# Reading the interface of a minibinder against a Tol-Pal thioesterase

The starting design was a 73-residue minibinder that sat against its target, the Tol-Pal system-associated acyl-CoA thioesterase of Gammaproteobacteria, using a helix, a strand and the loop after that strand. All structures and effects on binding described here came from a structure prediction model, and none was measured in a laboratory.

Target sequence: MFVWPVRVYYEDTDSGGVVYYANYLKFMERARTEWLRARGLEQDALLQEQRVMFAVRSLTVDYRRPARFNDLLVVNSRIVEAGGASFLFGQTIQRDASAEILCSARVRVACIDAETFRVRRVPRQLRETRGDCR

Starting binder sequence: SEVLRILDQLHGLGRIGWLQSVFIDFDTGYVEIHLKRDRRRAVLVANSPAEANRQLDVFLPEAQRRYDRELAQ

Folding the sequences together gives this model.
């Protein structure tokens, strides 16, 4: 399980202090970026050196309760399923103080050749992972 | 974009407590929006983000009106 903290700022919220639904996806994307970084995968280096980029192919988000201004959130991320050219992230966003789950998601990410935009095999570092970073 | 507009409309549904979940397939444009209200469930299904928005354009104002009436009681 990979954990990434996010503080909710006014810029993330509507006029009532409730986080815009699209911003949960941004928090999750940051967590996935940091998950890769913790595994030694810098996305700019992957792009420059290997012509590799990652693209979201599908997502499901189960929305339970709103996050609000000044909440301290944790985004939990793990690999649920791994394929040769894609993996399925399981992510939750929880309020840190109460462990209350605010939303959960499944996000399928494919490895893409940055010049052809065709699907390609994931980098070796990820192919050797069995999801123990849950 | 059409996807960002979907998410904006889903925020409106979330504010009134009617949103359960969303699924988007970016390869095909298929969208499922699962709704809840009390113990009731409904699903809006669309074969493109534009179609999803057209359905939400009709659905969200009706849902908002119903929410406002119930709040006024």
């Amino acid at each position: 399980m990979f954990v990434w903290p996010v503080r909710v700022y006014y810029e993330d919220t509507d006029s009532g202090g409730v986080v815009y639904y699209a911003n949960y996806l941004k928090f999750m994307e940051r967590a996935r970026t940091e998950w890769l970084r913790a595994r030694g995968l810098e996305q700019d280096a992957l792009l420059q050196e290997q012509r590799v980029m990652f693209a979201v192919r599908s997502l499901t988000v189960d929305y339970r309760r709103p996050a609000r201004f000044n909440d301290l959130l944790v985004v939990n991320s793990r690999i649920v399923e791994a394929g040769g050219a894609s993996f399925l992230f399981g992510q939750t966003i929880q309020r840190d103080a109460s462990a209350e789950i605010l939303c959960s998601a499944r996000v399928r990410v494919a490895c893409i050749d940055a010049e052809t935009f065709r699907v390609r095999r994931v980098p070796r570092q990820l192919r050797e992972t069995r999801g123990d970073c849950r | 974009s059409e996807v960002l507009r979907i998410l904006d409309q889903l925020h409106g549904l979330g504010r009134i407590g009617w949103l359960q979940s969303v699924f988007i397939d970016f390869d095909t444009g298929y969208v499922e929006i699962h709704l809840k209200r009390d113990r009731r469930r409904a699903v809006l299904v669309a074969n493109s983000p534009a179609e999803a928005n057209r359905q939400l354009d009709v659905f969200l104002p009706e849902a908002q009106r119903r929410y406002d009436r119930e709040l006024a009681q």

On the binder's first helix, L7 and L10 lay against a target helix around Y21, while H11 and R15 reached the target loop carrying D14 and V18. The binder's first strand paired with a target strand, with backbone hydrogen bonds from Q20, V22 and I24 to target Y63, V61 and L59, respectively. In the following loop, binder F26 covered target V56 through L59, and binder D27 formed a salt bridge with target R57.

Each variant was made from the baseline, meaning the best design up to that point, and compared with it. All substitutions were in the binder.

## The scaffold behind the binding face

Q55A, in the second helix, had an essentially neutral predicted effect, and the starting design remained the baseline. Neither glutamine nor alanine kept up any contact with the target. Alanine generally suits a helix, but any such benefit did not show here.

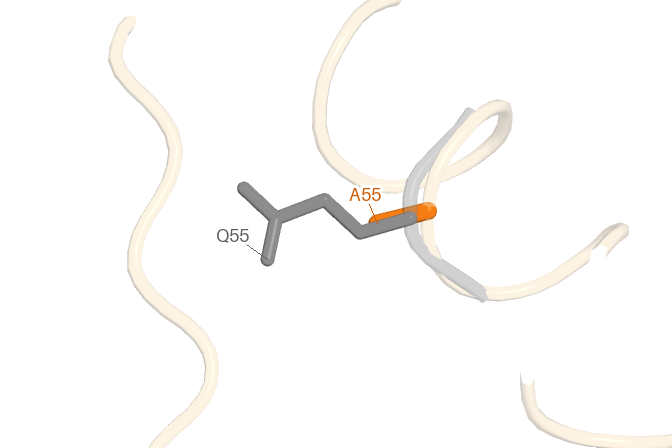
Binder substitution Q55A, with the old side chain in gray and the new one in orange; target residues, blue in other close-ups, are too distant to be drawn. Throughout, dashed lines are the polar contacts of just the one model drawn; the text goes by what most predictions agree on, which may be fewer bonds.

For L44I, in the third strand, the predicted effect was positive, and this variant became the baseline. The position had no lasting contact with the target before or after, so contacts did not explain the gain. Isoleucine branches at its β-carbon and tends to favor strands, so it may have supported the binder's own fold.

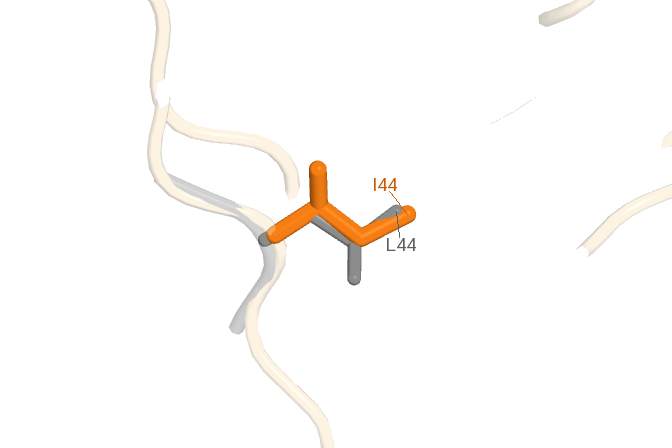
Binder substitution L44I, with no target residue near enough to be drawn.

## Along the target strand

F23I, in the first strand, had a negative predicted effect and was dropped. Phenylalanine had rested on target S58 and L59, whereas isoleucine lay against target T60. Farther away, binder H11 gained packing against target D14 but lost its hydrogen bond to the backbone of target Y21. One possible reading is that a flat ring fitted this stretch better than a branched aliphatic group, whatever isoleucine's preference for strands.

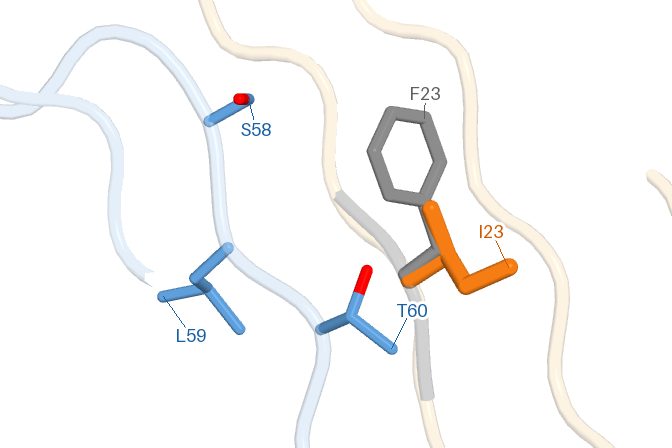
Binder substitution F23I beside target S58, L59 and T60.

With K36R, in the second strand, the prediction hardly moved, so lysine stayed. Lysine had only grazed target Y63 and R64. Arginine, with its longer reach, donated a hydrogen bond to the backbone of target Y63, and binder V22 picked up packing on target V61. The cost of ordering a long, flexible side chain may have offset the new bond.

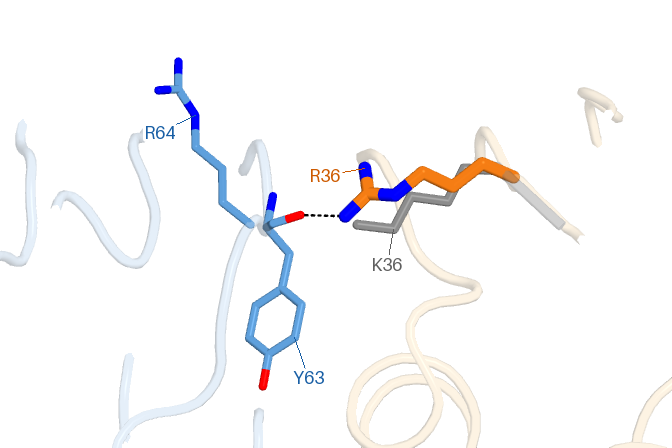
Binder substitution K36R beside target Y63 and R64.

## Around target D14 and Y21

The predicted effect of R15A, in the first helix, was negative, and the baseline kept its arginine. That side chain had formed a salt bridge with target D14 and leaned on target V18, while alanine held on to neither. Arginine offers both a positive tip and a long nonpolar stem, which probably suited a loop with an acid and a valine close together. The substitution removed both features, so their shares could not be separated.

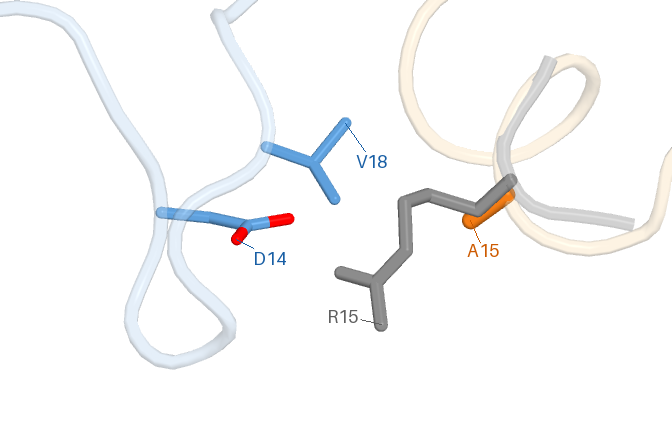
Binder substitution R15A beside target D14 and V18.

Q20W, in the first strand, came out about neutral in the prediction and was not carried forward. The backbone hydrogen bond to target Y63 persisted, and the indole added packing on target Y21, V61 and Y63. Binder V22 also gained contact with target V61. However, binder L19 traded target Y21 for R64, and binder H11 lost its bond to the backbone of target Y21. The large ring may have unsettled its neighbors about as much as it helped.

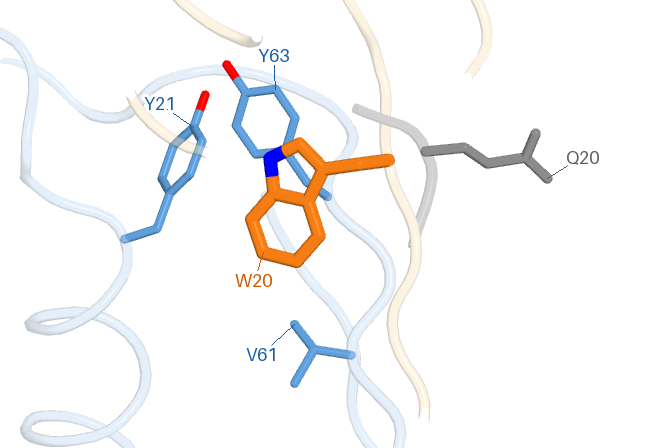
Binder substitution Q20W beside target Y21, V61 and Y63.

H11I, back in the first helix, had a strongly negative predicted effect, so histidine was retained. It had hydrogen-bonded to target D14 and to the backbone of target Y21, while nestling against target V18, Y20 and Y21. Isoleucine still touched the tyrosines but lost the hydrogen bonds and the V18 contact. A histidine ring can donate and accept hydrogen bonds as it packs. A pure hydrocarbon in its place probably left polar target groups covered but without partners.

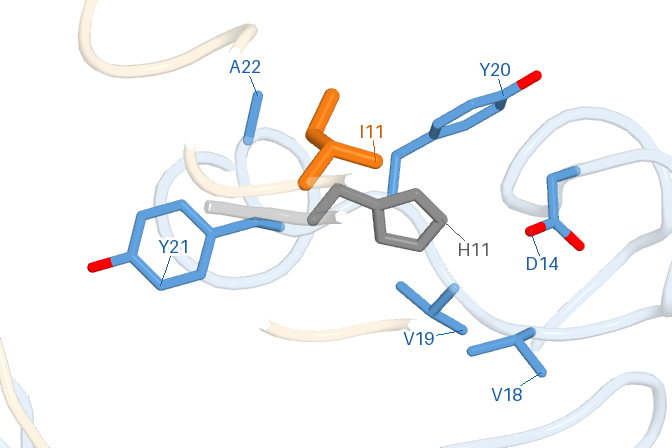
Binder substitution H11I among target D14, V18, V19, Y20, Y21 and A22.

## The end of the strand pair near target R57

For F26H, in the loop after the first strand, the predicted effect was negative, and the baseline stood. Histidine kept the backbone hydrogen bond to target R57 and the packing on target V56 and R57, but did not cover target S58 and L59 as phenylalanine had. Meanwhile, binder V22 and F23 gained contact with target V61 and T60, respectively. With packing both lost and gained, the contacts did not settle the cause.

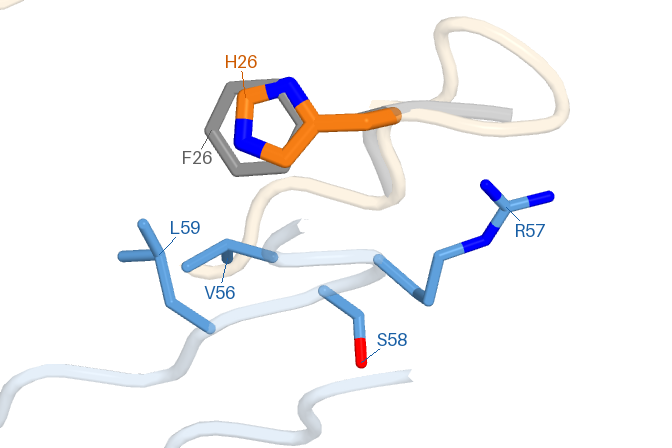
Binder substitution F26H beside target V56, R57, S58 and L59.

Next door, D27E made little predicted difference and was left out. Aspartate had formed a salt bridge with target R57, whereas the longer glutamate only brushed it, and binder F23 gained packing on target T60. This particular salt bridge may have been worth little, as is common where water competes for both charges.

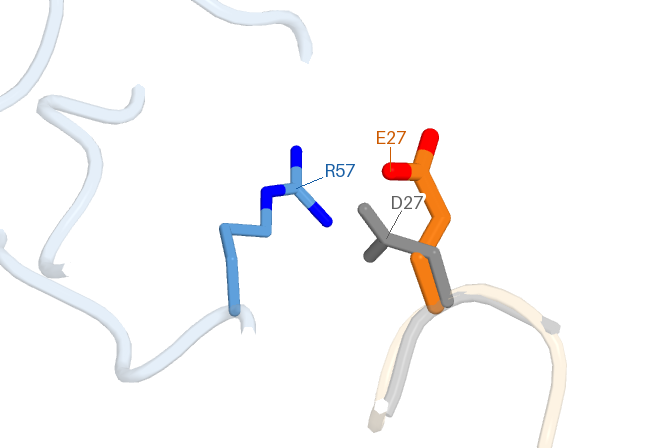
Binder substitution D27E beside target R57.

A neutral predicted effect followed I24L, in the first strand, and isoleucine stayed. Both residues made the backbone hydrogen bond to target L59, and leucine also packed against that residue. The position seemed to contribute mainly through its backbone, which either isomer could supply.

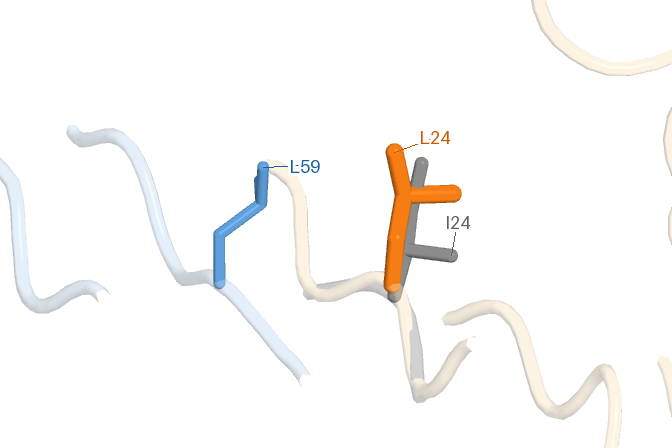
Binder substitution I24L beside target L59.

## A binder loop and the patch at target Y21 and Y63

D38G, in the loop after the second strand, had a positive predicted effect and joined L44I in the baseline. Neither residue was in steady contact with the target, yet the interface shifted. Binder Q20 gained a hydrogen bond and packing with target Y21, binder L19 left target Y21 and Y63 for R64, and binder H11 lost its bond to the backbone of target Y21. Glycine allows backbone angles that are difficult for other residues, so the loop may have relaxed and let the binder settle differently. Removing a negative charge could also have mattered.

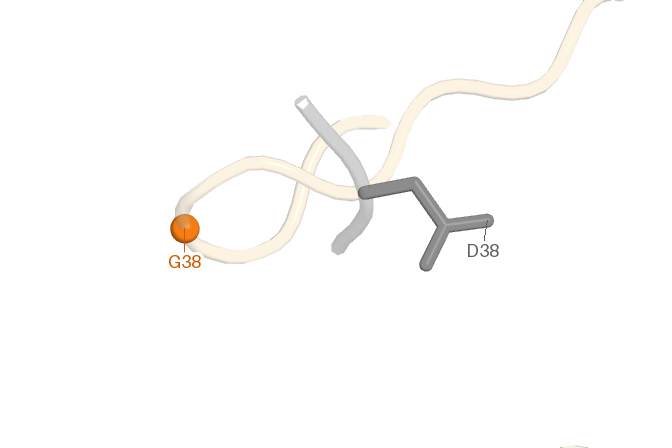
Binder substitution D38G, with the old binder laid onto the new pose and no target residue near enough to be drawn.

At Q20V, in the first strand, the predicted effect was positive, and the baseline took on valine too. It gave up glutamine's hydrogen bond to target Y21 but packed on both target Y21 and Y63, keeping the backbone bond to the latter. Binder H11 recovered its bond to the backbone of target Y21, and binder R15 gained packing on target V18.

Tryptophan had reached the same tyrosines without benefit, so touching them was apparently not enough. A compact, strand-favoring side chain may have filled the space while leaving the helix well seated, although the two substitutions were made on different baselines.

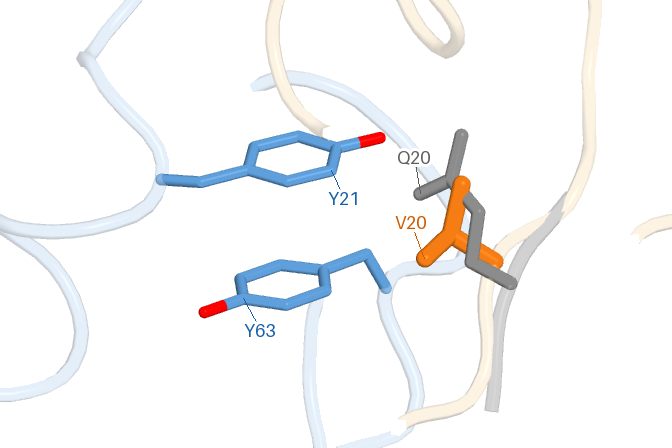
Binder substitution Q20V beside target Y21 and Y63.

## The paired strand and its adjoining loop

V22M, in the first strand, left the prediction about level and was not adopted. Methionine preserved the backbone hydrogen bond to target V61 and added packing there. Binder S21 and I24 gained packing on target D62 and L59, respectively, while binder F26 lost its contact with target L59. The longer side chain seemed to redistribute packing along the strand without improving the overall fit.

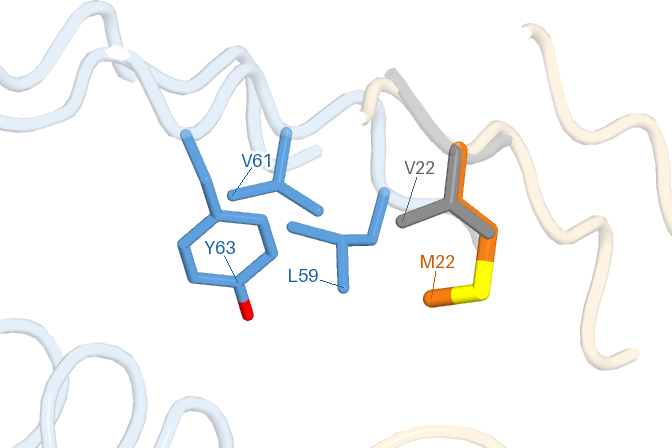
Binder substitution V22M beside target L59, V61 and Y63.

The predicted effect of F26E, in the loop, was neutral, so phenylalanine remained. Glutamate kept the packing on target V56 and R57 and the backbone bond to R57, but lost target S58 and L59. Despite its charge, it showed no salt bridge with target R57. Histidine had lost the same contacts and fared worse on an earlier baseline, so that loss alone could not account for the histidine result.

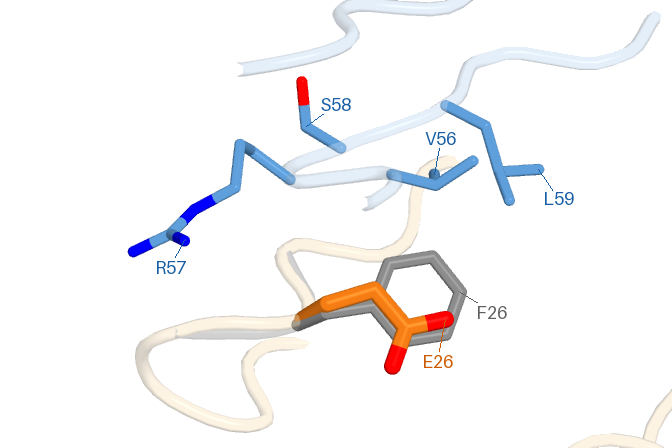
Binder substitution F26E beside target V56, R57, S58 and L59.

F26V brought no appreciable predicted change, and the baseline held. Like glutamate, valine retained target V56 and R57, including the backbone bond, while giving up target S58 and L59. Aromatic, acidic and small aliphatic residues thus did about equally well on this baseline, which suggested that their shared contacts were sufficient. Whether histidine itself or the earlier baseline made the difference for F26H remained unresolved.

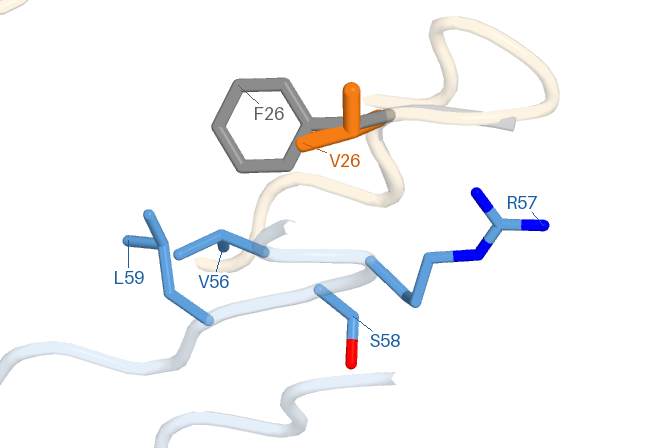
Binder substitution F26V beside target V56, R57, S58 and L59.

With F23H, in the first strand, the predicted effect was negligible, and the substitution was not kept. Phenylalanine's packing on target S58 gave way to hydrogen bonds with target T60 and the backbone of target L59. In the helix, binder L7 lost target L25, and binder H11 lost its bond to the backbone of target Y21, so gains and losses may have balanced. Together with F23I, this was consistent with a preference for a flat ring, though the baselines again differed.

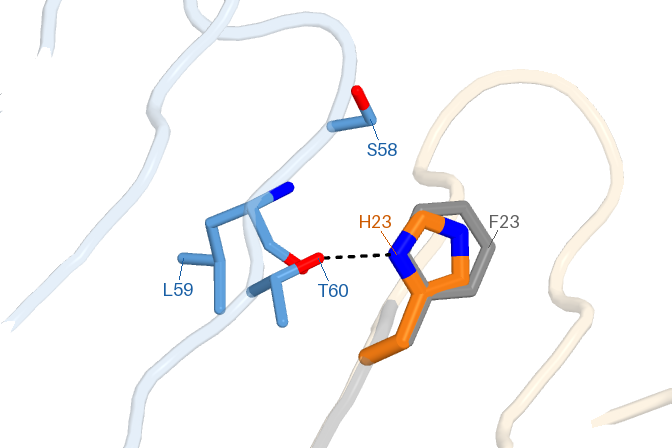
Binder substitution F23H beside target S58, L59 and T60.

## The interface as a whole

The best design was the Q20V variant, which also carried L44I and D38G. Its predicted improvement over the start was large, and its interface was modelled with confidence.

Final binder sequence: SEVLRILDQLHGLGRIGWLVSVFIDFDTGYVEIHLKRGRRRAVIVANSPAEANRQLDVFLPEAQRRYDRELAQ

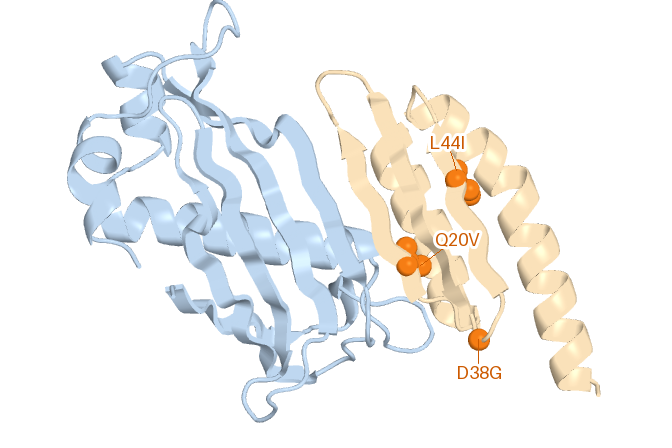
The whole final complex, with the target in pale blue, the binder in pale orange and the side chains that differ from the start as orange spheres.

The predictions favored a binder that met the target's D14 loop with matching polar groups. That meant histidine at binder position 11, able to hydrogen-bond and pack at once, and arginine at 15, spanning target D14 and V18. Binder L7 and L10 supplied nonpolar contact with the adjacent target helix, although neither was varied.

Along target R57 to Y63, the favored arrangement was backbone pairing through binder positions 20, 22, 24 and 26. A compact hydrophobic residue did best at 20, against target Y21 and Y63, and either phenylalanine or histidine served at 23. Binder positions 22, 24, 27 and 36 tolerated the alternatives tried, as 26 did glutamate and valine. Behind the interface, the predictions preferred isoleucine in the strand at 44 and glycine in the loop at 38.

The substitution most worth avoiding was H11I, followed by R15A, F23I and, at least on the earlier baseline, F26H. Extra contacts from larger side chains at binder positions 20, 22 and 36 brought no predicted gain in binding.